User: The target is an IPExxxVDY family protein from Flavobacteriaceae: MIQFDMCESLIILDQSKNGILTFCNRSKLFQLIFNNLCFELYEWELDAFKEYIHQLDASYWEKQLKHWSQQRKIPISVGKKHFIVLVNKEELIEIKQLLRYEKLQPELIGYHDIDYTFIEN

The starting design is a 69-residue minibinder: SKNEEALILEDDDFDSVEIYVDDDGSVEIILRSDDEGDEPIRIYILGDVSEEELKELVKILLRLLREQN

The predicted pose of the binder on its target:
Amino acid sequence: MIQFDMCESLIILDQSKNGILTFCNRSKLFQLIFNNLCFELYEWELDAFKEYIHQLDASYWEKQLKHWSQQRKIPISVGKKHFIVLVNKEELIEIKQLLRYEKLQPELIGYHDIDYTFIEN
Amino acid sequence: SKNEEALILEDDDFDSVEIYVDDDGSVEIILRSDDEGDEPIRIYILGDVSEEELKELVKILLRLLREQN
């Protein structure tokens, strides 16, 4: 059976102007969508990305690229395969806010029972 | 239309640089080394950027990223 965009297993954890963070209880994958880029991450990959983003020194990059005319001056390295995306300070703040998905208490989305408990006919 | 232009970088670490510019101003920069089986470095930029600005950005960005290692 093909389900519409209203998959009962998909949970929206947070949303911002340019992005959304979701969790699919069926696949156990998080999706971070930001500015038309989509990253599918297991929980441990998302945790690593949160730490990387937390340690990213935006002021360092903004200073180094001070005379660069474009507003997107902060490089985000995704994976260890040299995939680099430039964002601006406001976009970085958005990503940080989306990554605070703990506002929804992820322990309640545990792999054992969550999918069947929240689906109602 | 496609814009296929090659920029010559003075950086000895890379054998070639390819720049693809979309009509919407998005840019993909691919930096390759022919000597080893290393993966190319891909840089995605959103925004209207001139060829000279791209050349300078790549040099600055690669230097700074190497310093953080």

What does the site look like?

Advisor: The target offers strand residues including Phe83 to Leu86, a helix bearing Tyr60, Trp61, Gln64 and Leu65, and a loop spanning Trp68 to Arg72. The starting design, our first lead, has no reliable placement on it. All structures and binding effects here are computed predictions, so experiments might show otherwise.

User: What's the binding verdict on the binder mutations I60E and L65I together?

Advisor: Both sit in the binder's helix, with no established contacts. The predicted verdict is indifferent: no real change, so neither is kept. Glu60 grazes target Leu65 and Trp68, while Ile65 rests against target Pro75 and Ile84, without evident benefit.

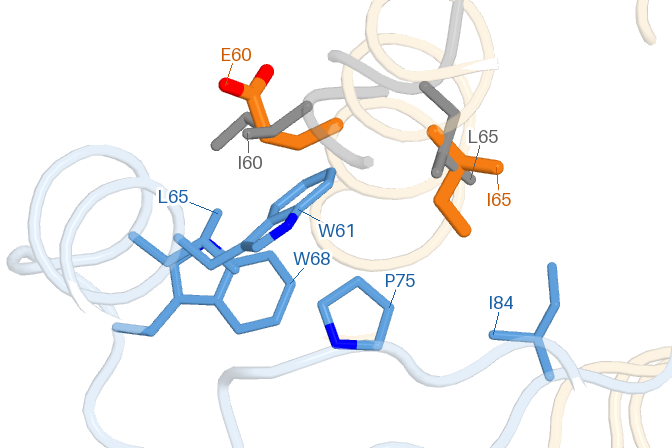
I60E and L65I near target Trp61, Leu65, Trp68, Pro75 and Ile84, with old side chains gray, new ones orange and target residues blue. These views use one predicted model apiece and draw its polar contacts as dashes; only those that persist from model to model count as bonds in the text.

User: Is the D48E mutant a stronger binder than the current lead, or a weaker one?

Advisor: Asp48 is in a binder loop, with no known partner. The mutant is predicted to be weaker. Glutamate lengthens the side chain and keeps its charge, but the placement stays too uncertain to explain the loss.

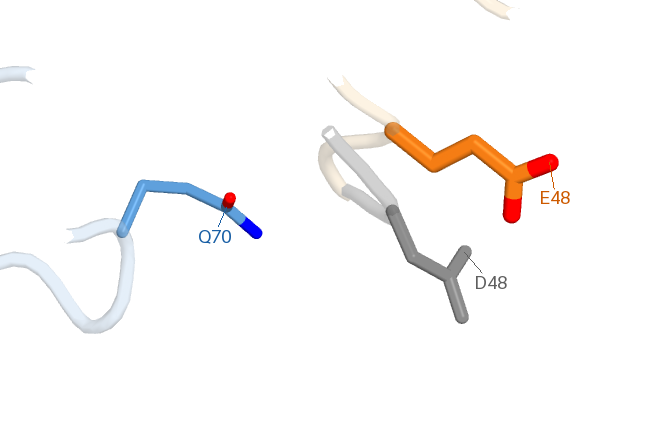
D48E beside target Gln70.

User: What's the likely effect of E53M?

Advisor: Glu53 is in the binder's helix, its contacts unresolved. Likely a loss in binding. Trading a charge for a hydrophobic side chain yields no dependable pose, and the cause is unclear.

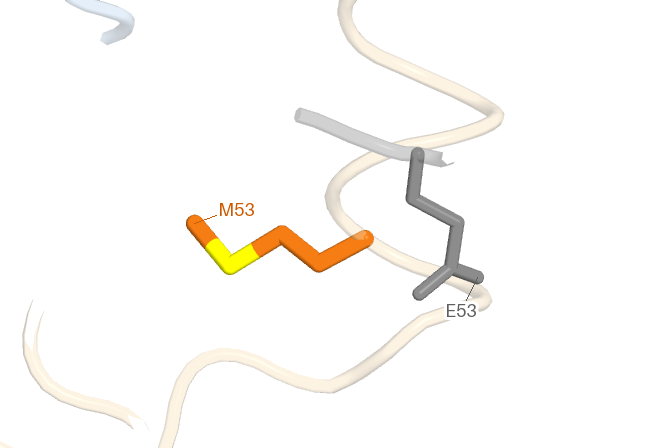
E53M, with the old binder laid onto the new pose and no target residue close enough to draw.

User: What's the verdict on I45V with L65I?

Advisor: Binder Ile45 lies in the fourth strand and Leu65 in the helix, neither with defined contacts. Indifferent: predicted binding is about the same. These conservative swaps leave the docking unsettled, and the starting design remains the current lead.

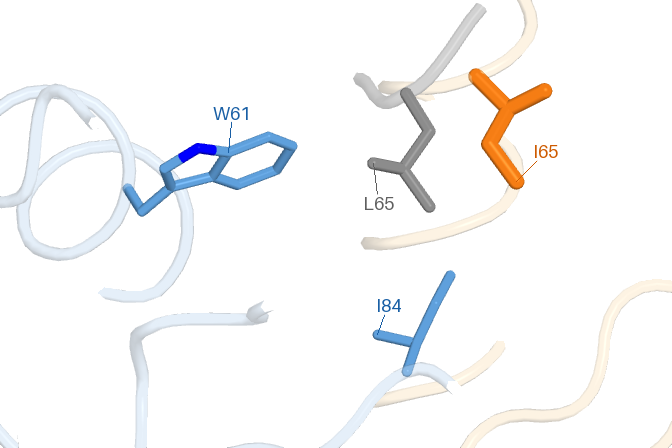
L65I near target Trp61 and Ile84.

User: Does S50P make a stronger binder or a weaker one?

Advisor: Ser50 sits in the loop before the binder's helix, with no assignable contacts. A stronger one, by prediction, and it becomes the current lead. The binder now has a credible pose, with Pro50 brushing target Ser69. So light a contact suggests that proline helps mainly by stiffening the link between strand and helix.

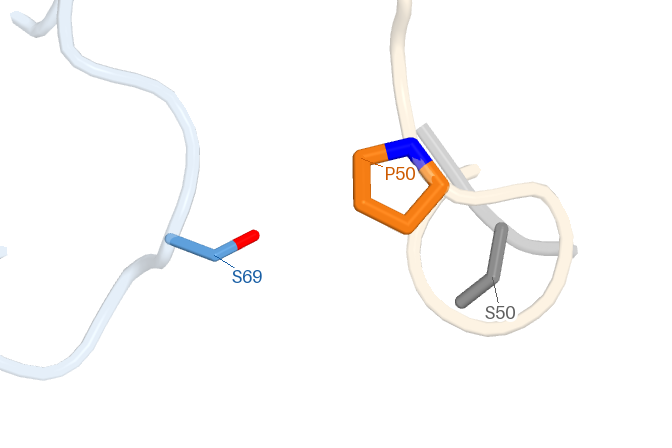
S50P beside target Ser69.

User: What's the likely effect of Y44W?

Advisor: Tyr44, in the binder's fourth strand, lies against target Leu37, Phe83 and Val85 and forms backbone hydrogen bonds with target Ile84 and Leu86. Binding is expected to fall. The pose becomes uncertain, perhaps because the larger ring crowds the pairing of binder and target strands.

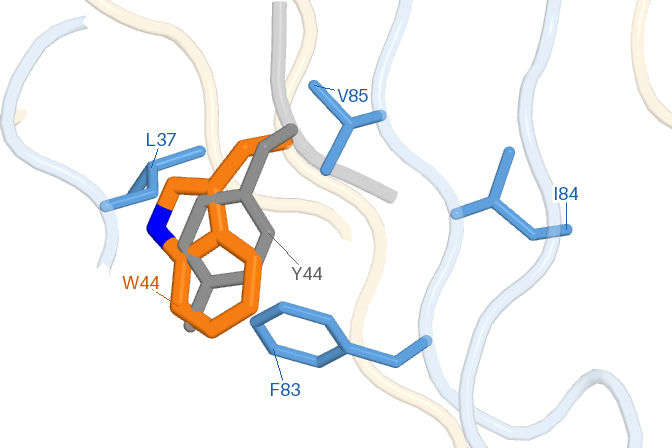
Y44W laid onto the earlier pose, with target Leu37, Phe83, Ile84 and Val85.

User: What's the binding verdict on L64V?

Advisor: Leu64, on the binder's helix, nestles among target Trp61, Gln64 and Leu65. Unfavorable: much weaker predicted binding. No reliable placement remains. Valine is shorter and less suited to helices, so it may fail to fill this patch.

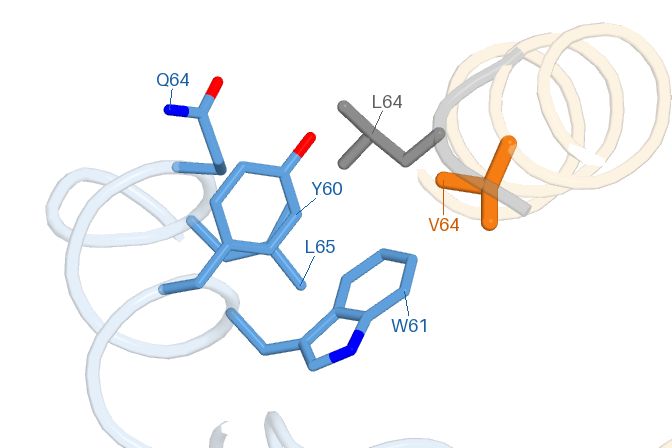
L64V laid onto the earlier pose, with target Tyr60, Trp61, Gln64 and Leu65.

User: Is the mutant with Y44D and G47W stronger or weaker?

Advisor: Binder Tyr44 covers target Leu37, Phe83 and Val85, while the binder's loop residue Gly47 skims target Gln70 and Arg72. Far weaker, as modelled, with no settled pose. A charge on a hydrophobic surface or bulk in the loop could each be responsible.

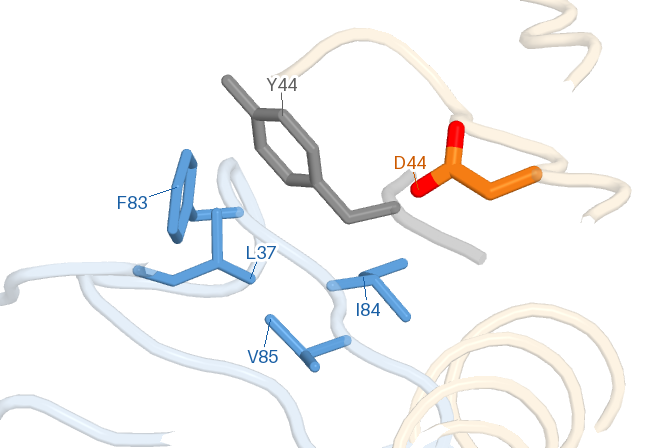
Y44D laid onto the earlier pose, with target Leu37, Phe83, Ile84 and Val85.

User: What is I43F likely to do?

Advisor: Ile43, in the binder's fourth strand, contacts target Ile84. Likely a loss in binding. The new contacts are unresolved, but a rigid ring may fit poorly where a branched, strand-favoring side chain sat.

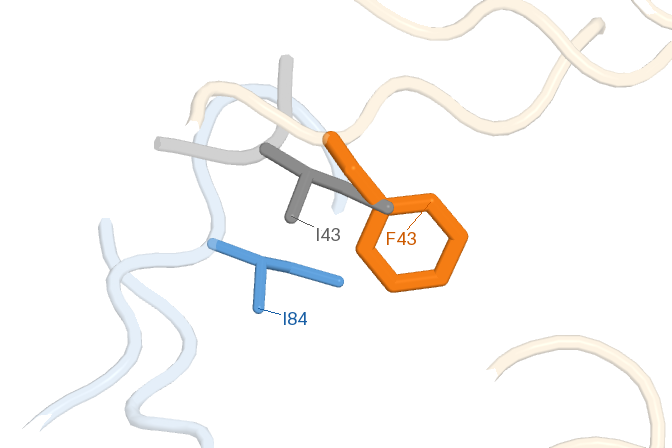
I43F beside target Ile84.

User: What's the verdict on I41H plus G47H?

Advisor: Binder Ile41, on that same strand, meets target His82, and binder Gly47 lightly touches target Gln70 and Arg72. Unfavorable: predicted binding drops sharply. The docking becomes doubtful. Lost hydrophobic contact or lost loop flexibility might explain it, but the two mutations cannot be separated.

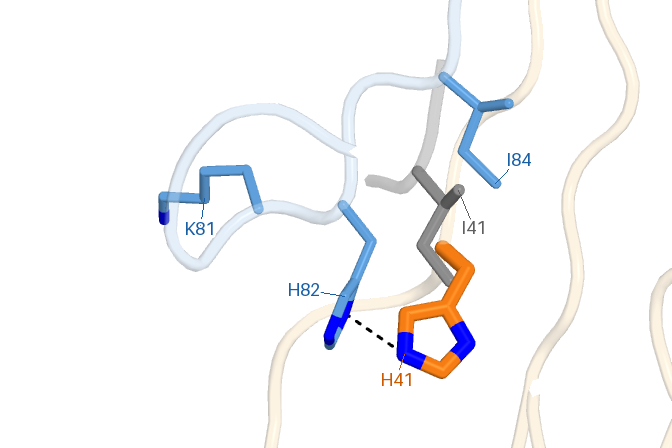
I41H near target Lys81, His82 and Ile84.

User: Which better describes L65Y, stronger or weaker than the current lead?

Advisor: The binder's helical Leu65 sits against target Trp61 and Pro75. Much weaker, in the prediction, and without a trustworthy pose. Isoleucine here made no evident difference in the earlier pairs, so tyrosine's bulk or hydroxyl may be the problem.

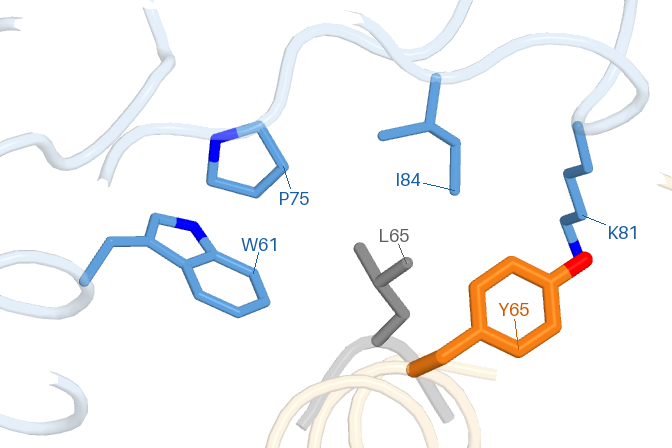
L65Y near target Trp61, Pro75, Lys81 and Ile84.

User: What's the likely effect of L61R?

Advisor: Leu61, in the binder's helix, leans on target Leu86. A loss in binding is expected. The binder is no longer clearly placed, plausibly because burying a charge against leucine is costly.

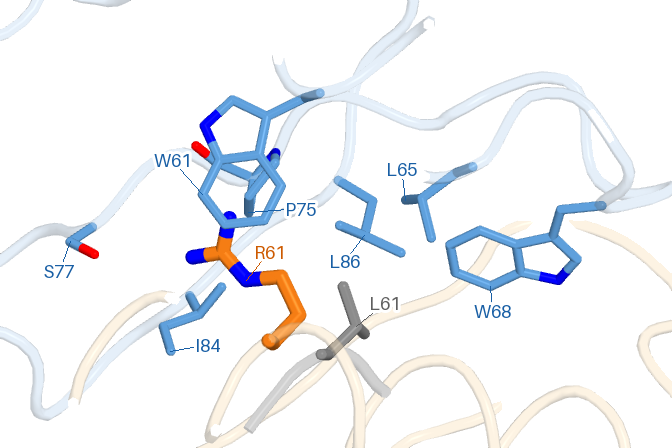
L61R laid onto the earlier pose, with target residues including Trp61, Trp68, Ile84 and Leu86.

User: What's the binding verdict on G47D with D48E?

Advisor: In the binder's loop, Gly47 just reaches target Gln70 and Arg72, and Asp48 grazes that same glutamine. Favorable: much stronger predicted binding, so both join S50P in the current lead.

Asp47 contacts target Gln70, hydrogen-bonds to the backbone of target Gln71 and Arg72, and forms a salt bridge with that arginine. Glu48 still only grazes target Gln70. Binder Leu57 gains contact with target Gln70, while binder Tyr44 and Leu46 lose target Leu37 and Asn35, respectively. Asp47 probably matters more, since D48E alone hurt the starting design, though this pair does not isolate it.

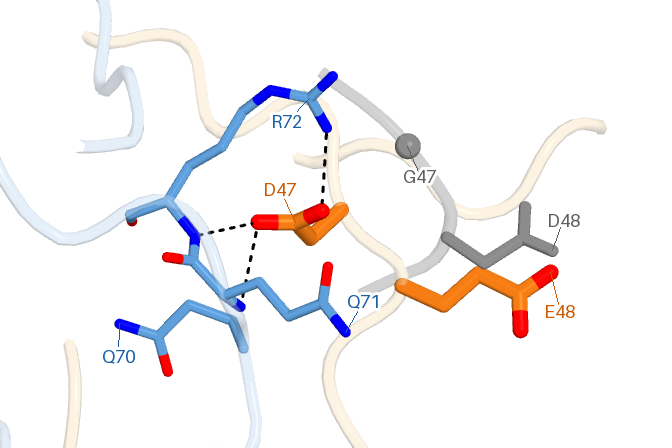
G47D and D48E beside target Gln70, Gln71 and Arg72.

User: Is the D38I mutant stronger or weaker?

Advisor: Asp38, in a binder loop, has no lasting contact with the target. The mutant is predicted to be far weaker. Ile38 has no steady partner either. Binder Tyr44 and Leu46 regain their lost contacts, but binder Leu64 loses target Leu65, and binder Leu65 loses target Pro75. An altered loop might shift the helix, though no direct contact explains the result.

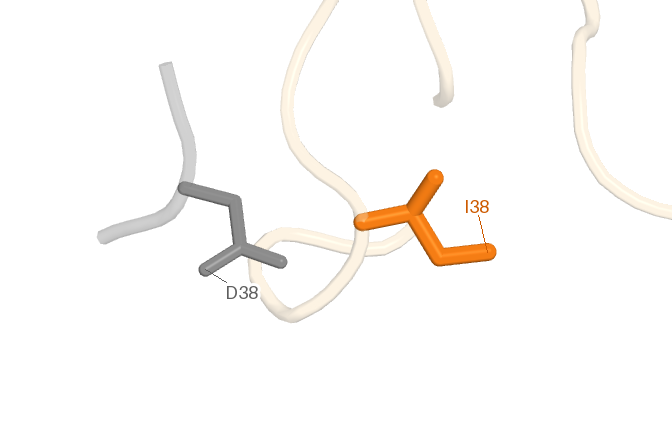
D38I, with the old binder laid onto the new pose and no target residue within drawing range.

User: What's the likely effect of L7I?

Advisor: Leu7, in the binder's first strand, makes no steady target contact. Likely a gain in binding, and the current lead takes it on. Ile7 has no steady target contact either, but binder Leu46 recovers target Asn35. Isoleucine favors strands and may steady the sheet, an indirect and uncertain explanation.

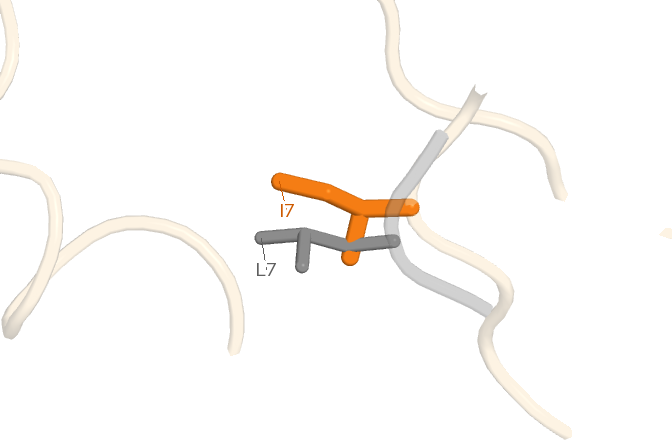
L7I, with no target residue close enough to draw.

User: What's the verdict on D47N?

Advisor: Binder Asp47 engages target Gln70 to Arg72, with hydrogen bonds to the backbone and a salt bridge. Unfavorable: far weaker modelled binding. The pose shifts, and Asn47 meets target Val85 and Leu86, bonding to the latter's backbone. Binder Tyr44 replaces binder Arg42 in pairing with target His82, suggesting that the strand has slipped. Asparagine is nearly the same size as aspartate, which points to charge as the anchor.

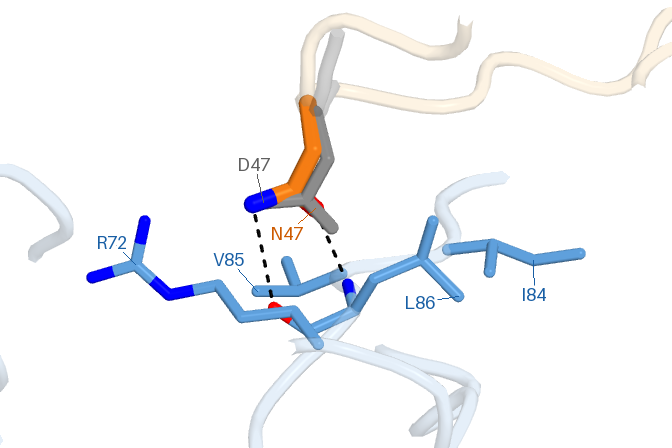
D47N, with the old binder laid onto the new pose, near target Arg72, Ile84, Val85 and Leu86.

User: Do L46A and L65I together give a stronger binder or a weaker one?

Advisor: The binder's loop residue Leu46 touches target Asn35, Arg72 and Val85, and its Leu65 touches target Trp61 and Pro75. A weaker one is predicted. Ala46 keeps only target Arg72, Ile65 merely brushes target Trp61 and Ile84, and binder Tyr44 loses target Val85. Packing thins at both positions, so either mutation could contribute.

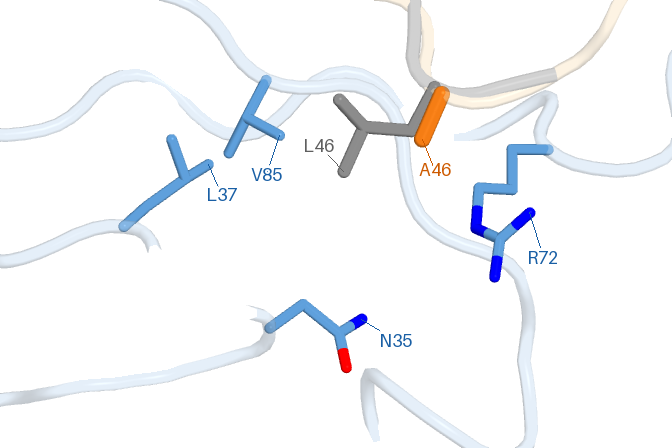
L46A near target Asn35, Leu37, Arg72 and Val85.

User: What is L57I likely to do?

Advisor: Leu57, in the binder's helix, rests against target Trp68 and Gln70. Likely a large loss in binding. Ile57 retains only target Trp68, binder Glu53 and Glu56 lose that tryptophan, and binder Asp47 no longer lies snugly against target Gln71. Branching nearer the backbone may disturb how the helix seats on the target loop.

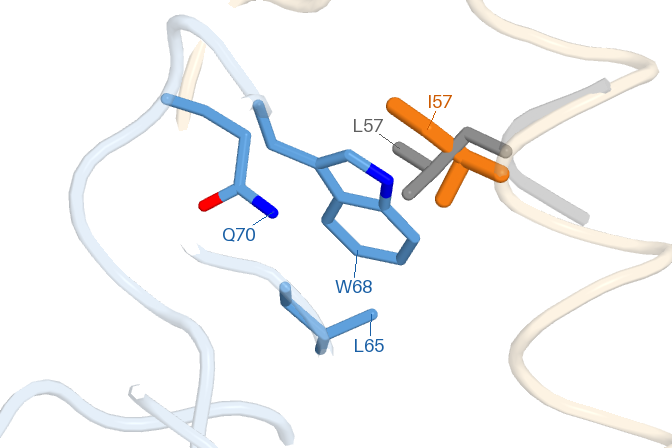
L57I near target Leu65, Trp68 and Gln70.

User: What's the binding verdict on D47S?

Advisor: Binder Asp47 holds the target loop through the backbone of Gln71 and Arg72 and the arginine's charge. Unfavorable: much weaker computed binding. Ser47 bonds instead to the backbone of target Leu86, and the strand pairing shifts as it does with asparagine. A neutral hydrogen-bonding group apparently cannot replace the carboxylate.

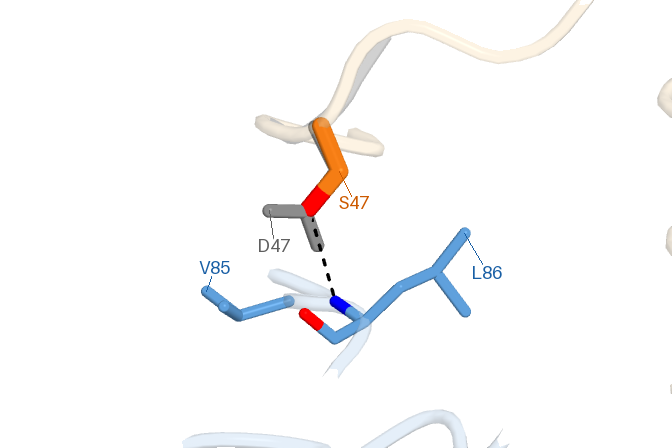
D47S, with the old binder laid onto the new pose, near target Val85 and Leu86.

User: Which design is best overall?

Advisor: The one carrying L7I, G47D, D48E and S50P, which has a confidently modelled interface and far better predicted binding than the start: SKNEEAIILEDDDFDSVEIYVDDDGSVEIILRSDDEGDEPIRIYILDEVPEEELKELVKILLRLLREQN

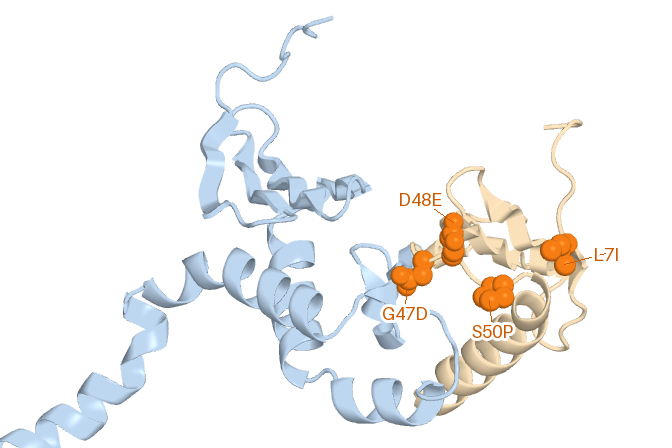
The final complex, with the target pale blue, the binder pale orange and side chains changed from the start as orange spheres.

User: What does this target want from a binder?

Advisor: The predictions favor a binder strand whose Arg42 and Tyr44 pair with the backbone of target His82, Ile84 and Leu86, supported by hydrophobic contacts from binder Ile41, Ile43, Ile45 and Leu46. In the following loop, they favor aspartate at 47, facing target Arg72, and proline at 50. Isoleucine at 7 seems to help indirectly.

On the binder's helix, they favor leucines: Leu57 against target Trp68 and Gln70, Leu61 against target Leu86, and Leu64 and Leu65 around target Trp61. Binder Glu53, Glu56 and Ile60 also surround target Trp68.

They argue against neutral replacements for binder Asp47, larger aromatics at 43, 44 or 65, arginine at 61, isoleucine at 38, and side chains that branch close to the backbone at 57 or 64.